The target is a ferredoxin, a small iron-sulfur protein that carries electrons. The site in question spans helices, loops and a little strand, mixing acidic side chains with nonpolar ones.

Target sequence: MPYVITQACVDVMDKSCMEECPADCIYEGDRMLYIQPDECVECGRCEPVCPQISIFHHEDLPEEGRRFERINAEFFTLGLGGEPLGSPGGARKVGRVGHDHPEAVA

The binder is an antibody Fv, numbered sequentially along each chain, which starts as: VH: QVQLVQSGAEVKKPGASVKVSCKASGYTFTNYIIHWVRQAPGQGLEWMGRINTGSGDTKYAPRLQDRVTMTRDTSTSTVYMELSSLRSEDTAVYYCARMEGGQGYYWGQGTTVTVSS VL: DVVMTQSPLSLPVTLGQPASISCKSSQSLLYSNGITFLNWFQQRPGQSPRRLIYWVSNRDSGVPDRFSGSGSGTDFTLKISRVEAEDVGVYYCMQTSVDGNTFGQGTRLEIK

All structures and binding outcomes here are computed, not measured. Each step is compared with the baseline, the best design up to that point.

Q: Is the interaction with the target likely to be reinforced by VH I33→W with VL S32→N?

A: Yes, likely reinforced, and both substitutions enter the baseline. In CDR-H1, VH I33 rests against target V49 and P51. Tryptophan keeps those contacts and adds a hydrogen bond to the V49 backbone, which an isoleucine side chain cannot make. In CDR-L1, VL N32 preserves serine's hydrogen bond to target D11 and fits more closely against it. This step alone cannot divide the credit.

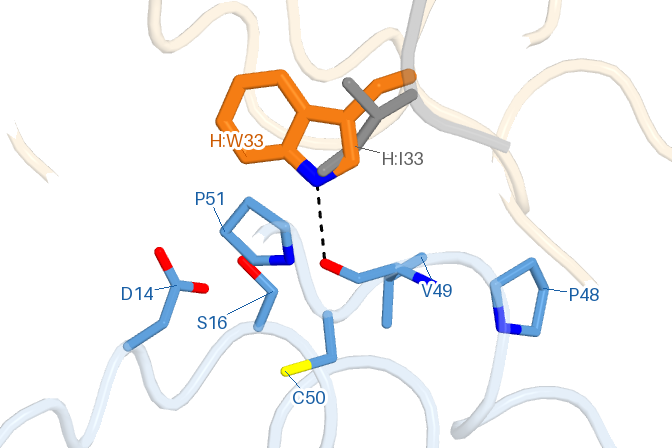
VH I33→W near target V49 and P51, with the old side chain in gray, the new one in orange and target residues in blue. Throughout, dashed lines are the polar contacts of just the one model drawn; the text counts only contacts that most of the models share.

Q: True or false: compared with the baseline, VH N31→G with VL W55→V changes predicted binding very little.

A: False; predicted binding deteriorates sharply, and the baseline stands. VH N31 in CDR-H1 lies against target R45, while VL W55 in CDR-L2 spreads across target A8, F56, P62 and E64. The variant cannot be placed reliably, so its contacts are unknown. Glycine has no side chain and valine covers far less than tryptophan, so lost packing at either position is a plausible cause.

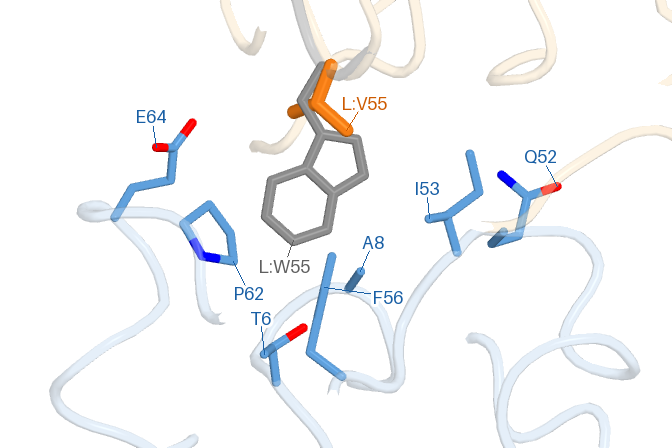
VL W55→V, overlaid on the baseline pose, among target A8, F56, P62 and E64.

Q: Would ordering VH W33→I be expected to give me a better binder than I have now?

A: No, a worse binder is predicted, so VH W33 stays. Isoleucine still meets target V49 and P51, but the hydrogen bond to the V49 backbone disappears, as does one from the VH G102 backbone to target E47. Because VL N32 is retained, this step isolates the tryptophan. Its advantage probably comes from offering a nonpolar surface and a hydrogen bond donor in one side chain.

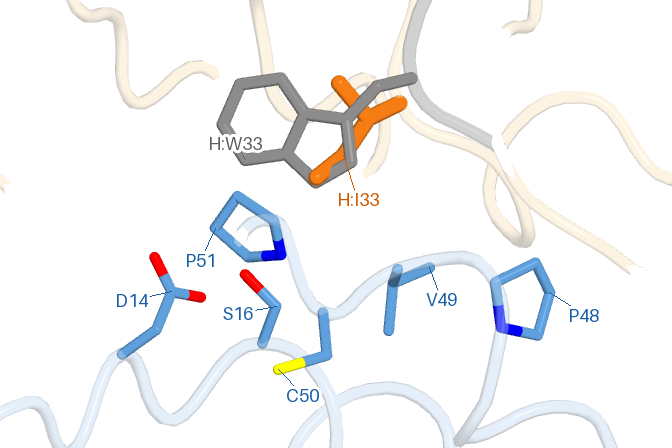
VH W33→I beside target P48, V49 and P51.

Q: Would VH T30→Q with VH N31→R be considered an affinity-maturing change in the predictions?

A: No, it erodes predicted affinity severely, and neither substitution is kept. VH position 30 stays at the margin: threonine grazes target E20 and V49, and glutamine only E20. VH R31 lies against target R45 as asparagine does, but now brings two positive charges together. Repulsion is the likeliest explanation, although the arginine is not tested alone.

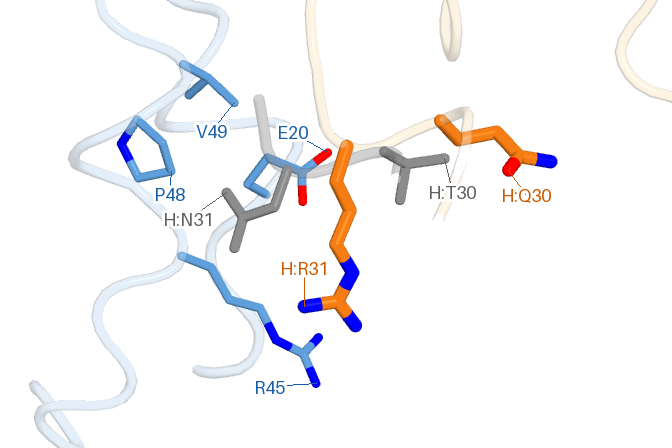
VH T30→Q and VH N31→R near target E20, R45 and V49.

Q: Is the interaction with the target likely to be reinforced by VL W55→Y with VL S97→D?

A: No, likely undermined, and badly, so the baseline is unchanged. No dependable pose emerges to show new contacts. Tyrosine is aromatic but may be too small to span target A8, F56, P62 and E64 as VL W55 does. VL S97 in CDR-L3 only brushes target Q52, yet aspartate there brings negative charge toward an already acidic protein. Either substitution could be responsible.

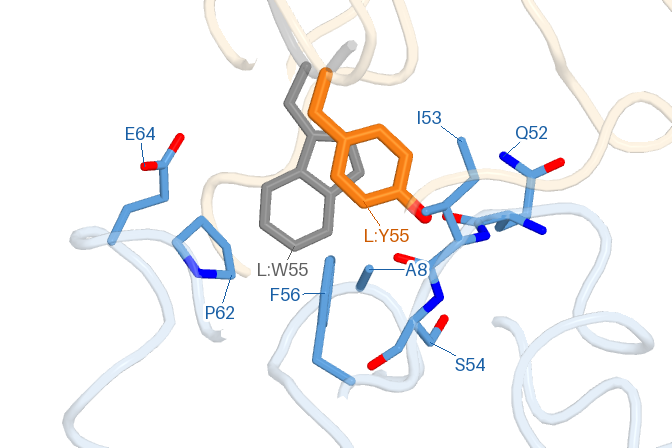
VL W55→Y, overlaid on the baseline pose, with target A8, F56, P62 and E64.

Q: True or false: compared with the baseline, VL I35→N with VL W55→L changes predicted binding very little.

A: False; predicted binding deteriorates greatly, and both are dropped. In the baseline, VL I35 of CDR-L1 sits against target Q7 and A8, and VL W55 also reaches A8. Asparagine makes the first position polar, while leucine replaces a broad ring with a smaller branched group. Both may loosen the packing around target A8, though the variant's placement is too uncertain to confirm this.

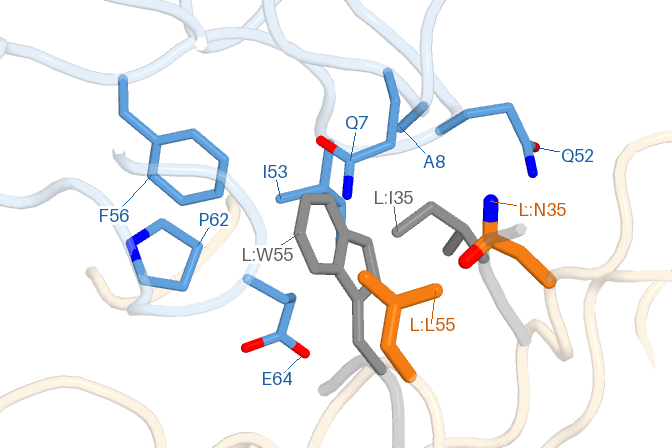
VL I35→N and VL W55→L, overlaid on the baseline pose, near target Q7, A8, F56 and P62.

Q: Would ordering VL I35→S be expected to give me a better binder than I have now?

A: No, a far worse binder is predicted, and VL I35 remains. This substitution alone leaves the Fv without a trustworthy pose. Serine is short and polar, so it probably cannot replace isoleucine's nonpolar contact with target Q7 and A8. Even a modest patch of packing can matter a great deal.

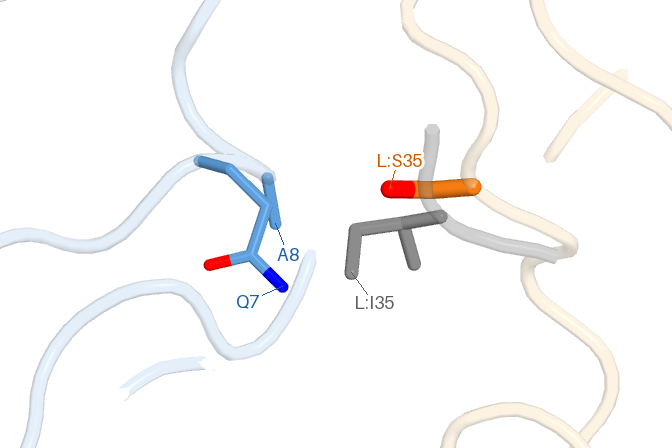
VL I35→S next to target Q7 and A8.

Q: Would VH S55→P with VL N32→G be considered an affinity-maturing change in the predictions?

A: No, it erodes predicted affinity heavily, and the baseline holds. VH S55 in CDR-H2 has only a glancing contact with target E19, whereas VL N32 nestles against target D11 and hydrogen bonds to it. Glycine removes that side chain, and proline restricts the backbone of its loop. With no reliable model of the complex, this step cannot separate the two effects.

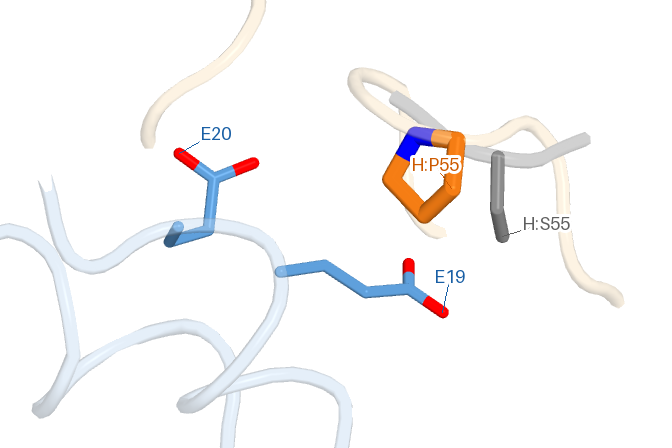
VH S55→P, overlaid on the baseline pose, near target E19 and E20.

Q: Is the interaction with the target likely to be reinforced by VH S55→P alone?

A: No, likely undermined by a wide margin, so serine stays. The proline is enough to produce a large loss, which leaves the effect of VL N32→G unresolved. Serine's faint contact with target E19 does not explain the result, and the variant's pose is again uncertain. Proline may distort CDR-H2, the loop from which VH N52 hydrogen bonds to target S16.

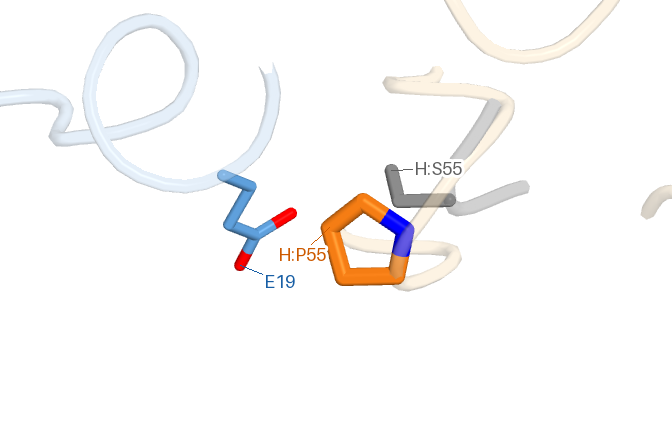
VH S55→P beside target E19.

Q: True or false: compared with the baseline, VH G102→Y with VL I35→Y changes predicted binding very little.

A: False; predicted binding deteriorates steeply, and neither is adopted. VH G102 in CDR-H3 hydrogen bonds to target E47 through its backbone, and VL I35 fits against target Q7 and A8. Each position receives a bulky ring, and no convincing pose results. Given the serine result, VL position 35 may need a medium-sized nonpolar side chain, but the VH tyrosine could also contribute.

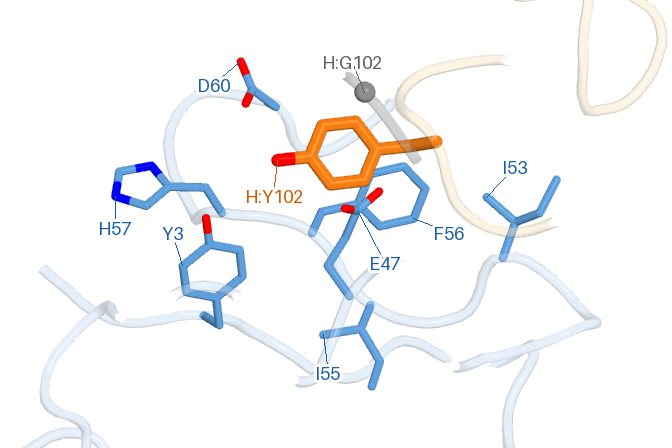
VH G102→Y, overlaid on the baseline pose, among target E47, I53, F56 and D60.

Q: Would ordering VL T96→A be expected to give me a better binder than I have now?

A: Yes, a better binder is predicted, and VL A96 joins the baseline. Threonine at this CDR-L3 position hydrogen bonds to target Q52. Alanine has no hydroxyl but still bonds to Q52 through its backbone. The polar side chain therefore seems dispensable, and a nonpolar one may suit the surroundings better, although the contacts do not fully explain the gain.

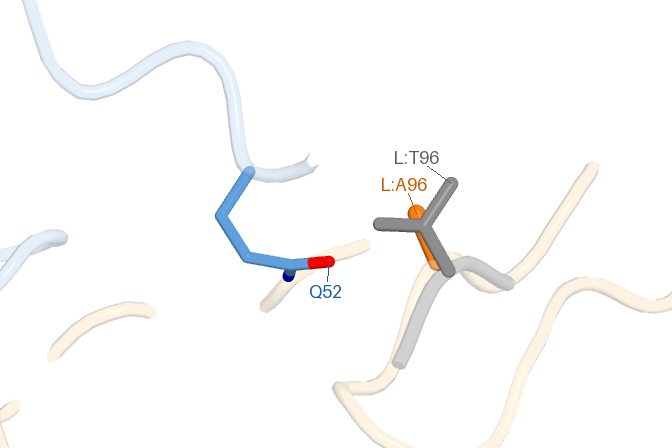
VL T96→A beside target Q52.

Q: Would VH R50→Y with VL N58→K be considered an affinity-maturing change in the predictions?

A: No, it erodes predicted affinity drastically, and both are set aside. VH R50 in CDR-H2 leans on target P51, and VL N58 in CDR-L2 hydrogen bonds to target E64. Lysine could in principle pair with that glutamate, but there is no credible pose to support a salt bridge. Its length may spoil the existing geometry, or tyrosine may fit poorly beside target P51.

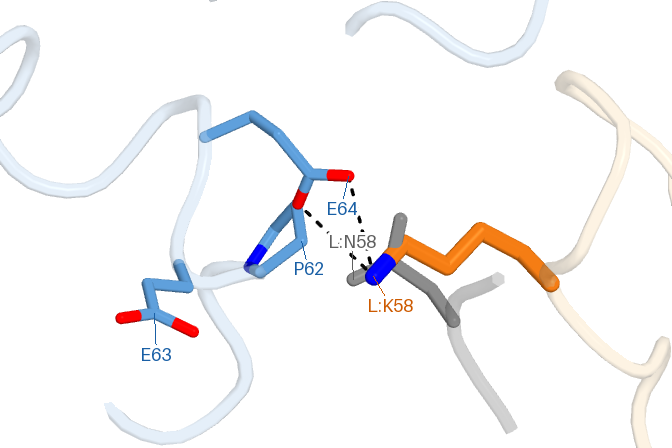
VL N58→K near target P62, E63 and E64.

Q: Is the interaction with the target likely to be reinforced by VH Y32→N with VH G102→E?

A: No, likely left as is, so the baseline keeps its residues. VH Y32 in CDR-H1 presses against target P48, whereas asparagine merely skims P48 and V49. VH G102 hardly reaches target E47 in the current baseline; glutamate makes a backbone hydrogen bond to it but places a negative charge near target D60. VH N31 also gains contact with target E20. These gains and losses may roughly cancel.

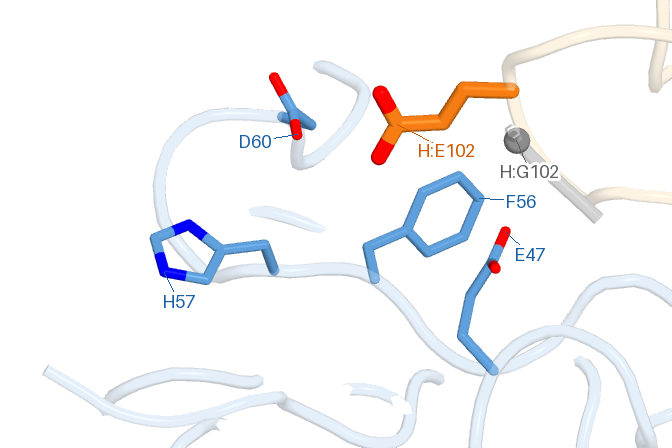
VH G102→E with target E47, F56, H57 and D60.

Q: True or false: compared with the baseline, VH E100→I with VL S97→Y changes predicted binding very little.

A: False; predicted binding deteriorates severely, and neither is carried forward. VH E100 in CDR-H3 lightly touches target P48, C50 and P51, and VL S97 does the same at target Q52. Such slight contacts do not explain the loss, and the variant cannot be positioned with confidence. A branched or bulky replacement may disturb the shape of either loop.

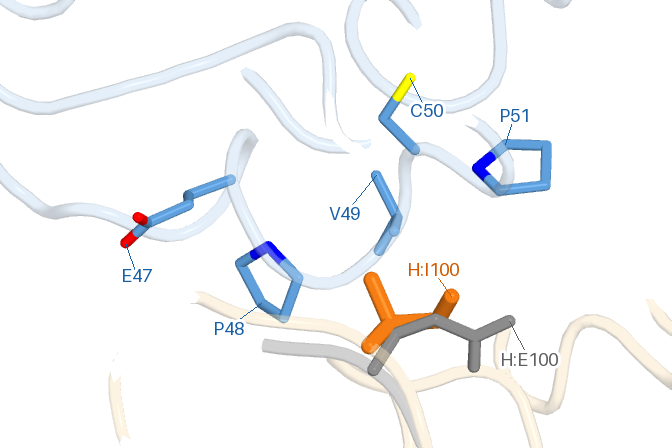
VH E100→I near target P48, C50 and P51.

Q: Would ordering VH G102→F with VL A96→L be expected to give me a better binder than I have now?

A: Yes, a better binder is predicted, and both enter the baseline. Where glycine scarcely meets target E47, VH F102 lies against E47, I53 and F56. VL L96 keeps the backbone hydrogen bond to target Q52 and adds contact with I53. VL Y54, in the framework, also gains target I53 while losing P62. Fuller burial of the nonpolar patch at target I53 and F56 probably explains the improvement, though neither substitution is tested alone.

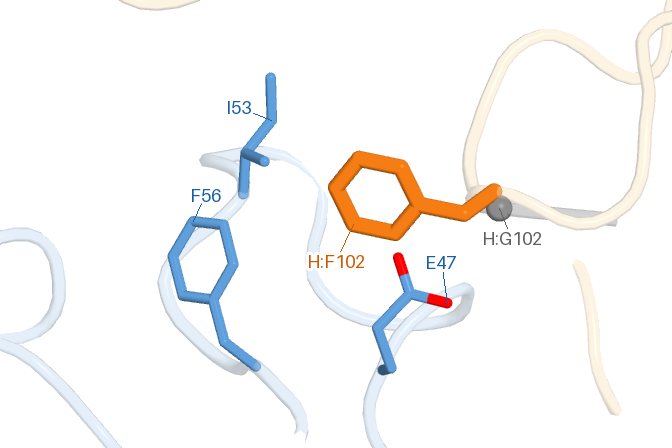
VH G102→F with target E47, I53 and F56.

The best design overall carries VH I33→W, VH G102→F, VL S32→N and VL T96→L. It is predicted to bind far better than the starting Fv, and its interface is modelled with confidence.

Its sequence is: VH: QVQLVQSGAEVKKPGASVKVSCKASGYTFTNYWIHWVRQAPGQGLEWMGRINTGSGDTKYAPRLQDRVTMTRDTSTSTVYMELSSLRSEDTAVYYCARMEGFQGYYWGQGTTVTVSS VL: DVVMTQSPLSLPVTLGQPASISCKSSQSLLYNNGITFLNWFQQRPGQSPRRLIYWVSNRDSGVPDRFSGSGSGTDFTLKISRVEAEDVGVYYCMQLSVDGNTFGQGTRLEIK

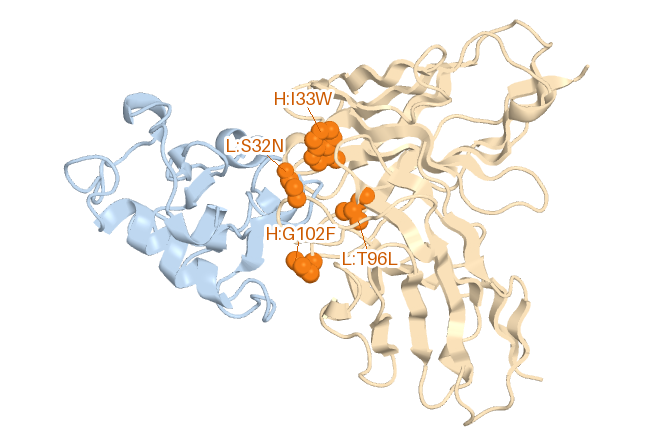
The whole final complex, with the target in pale blue, the binder in pale orange and side chains that differ from the start as orange spheres.

Against this ferredoxin, the predictions favor aromatic and aliphatic side chains over the nonpolar patches. VH W33 covers target V49 and P51 while bonding to the backbone, and VH F102, VL L96 and VL Y54 gather around target I53. VL I35 suits target Q7 and A8. The broad ring of VL W55 also appears worth keeping, although all its replacements come paired with other substitutions.

Around this packing, the favored design relies on neutral hydrogen bonding groups. VH N31 reaches the backbone of target R45, VL Y31 that of D11, and VL N33 that of Q7, A8 and V10. VH N52 bonds to target S16, VL N58 to target E64, and the VL L96 backbone to target Q52.

The predictions argue most directly against proline at VH 55, a small polar residue at VL 35 and a return to isoleucine at VH 33. Paired substitutions also suggest avoiding positive charge at VH 31, beside target R45, and smaller side chains at VL 55. They call for similar caution at VH R50, VH E100, VL N58 and VL S97, even where the visible contact is slight.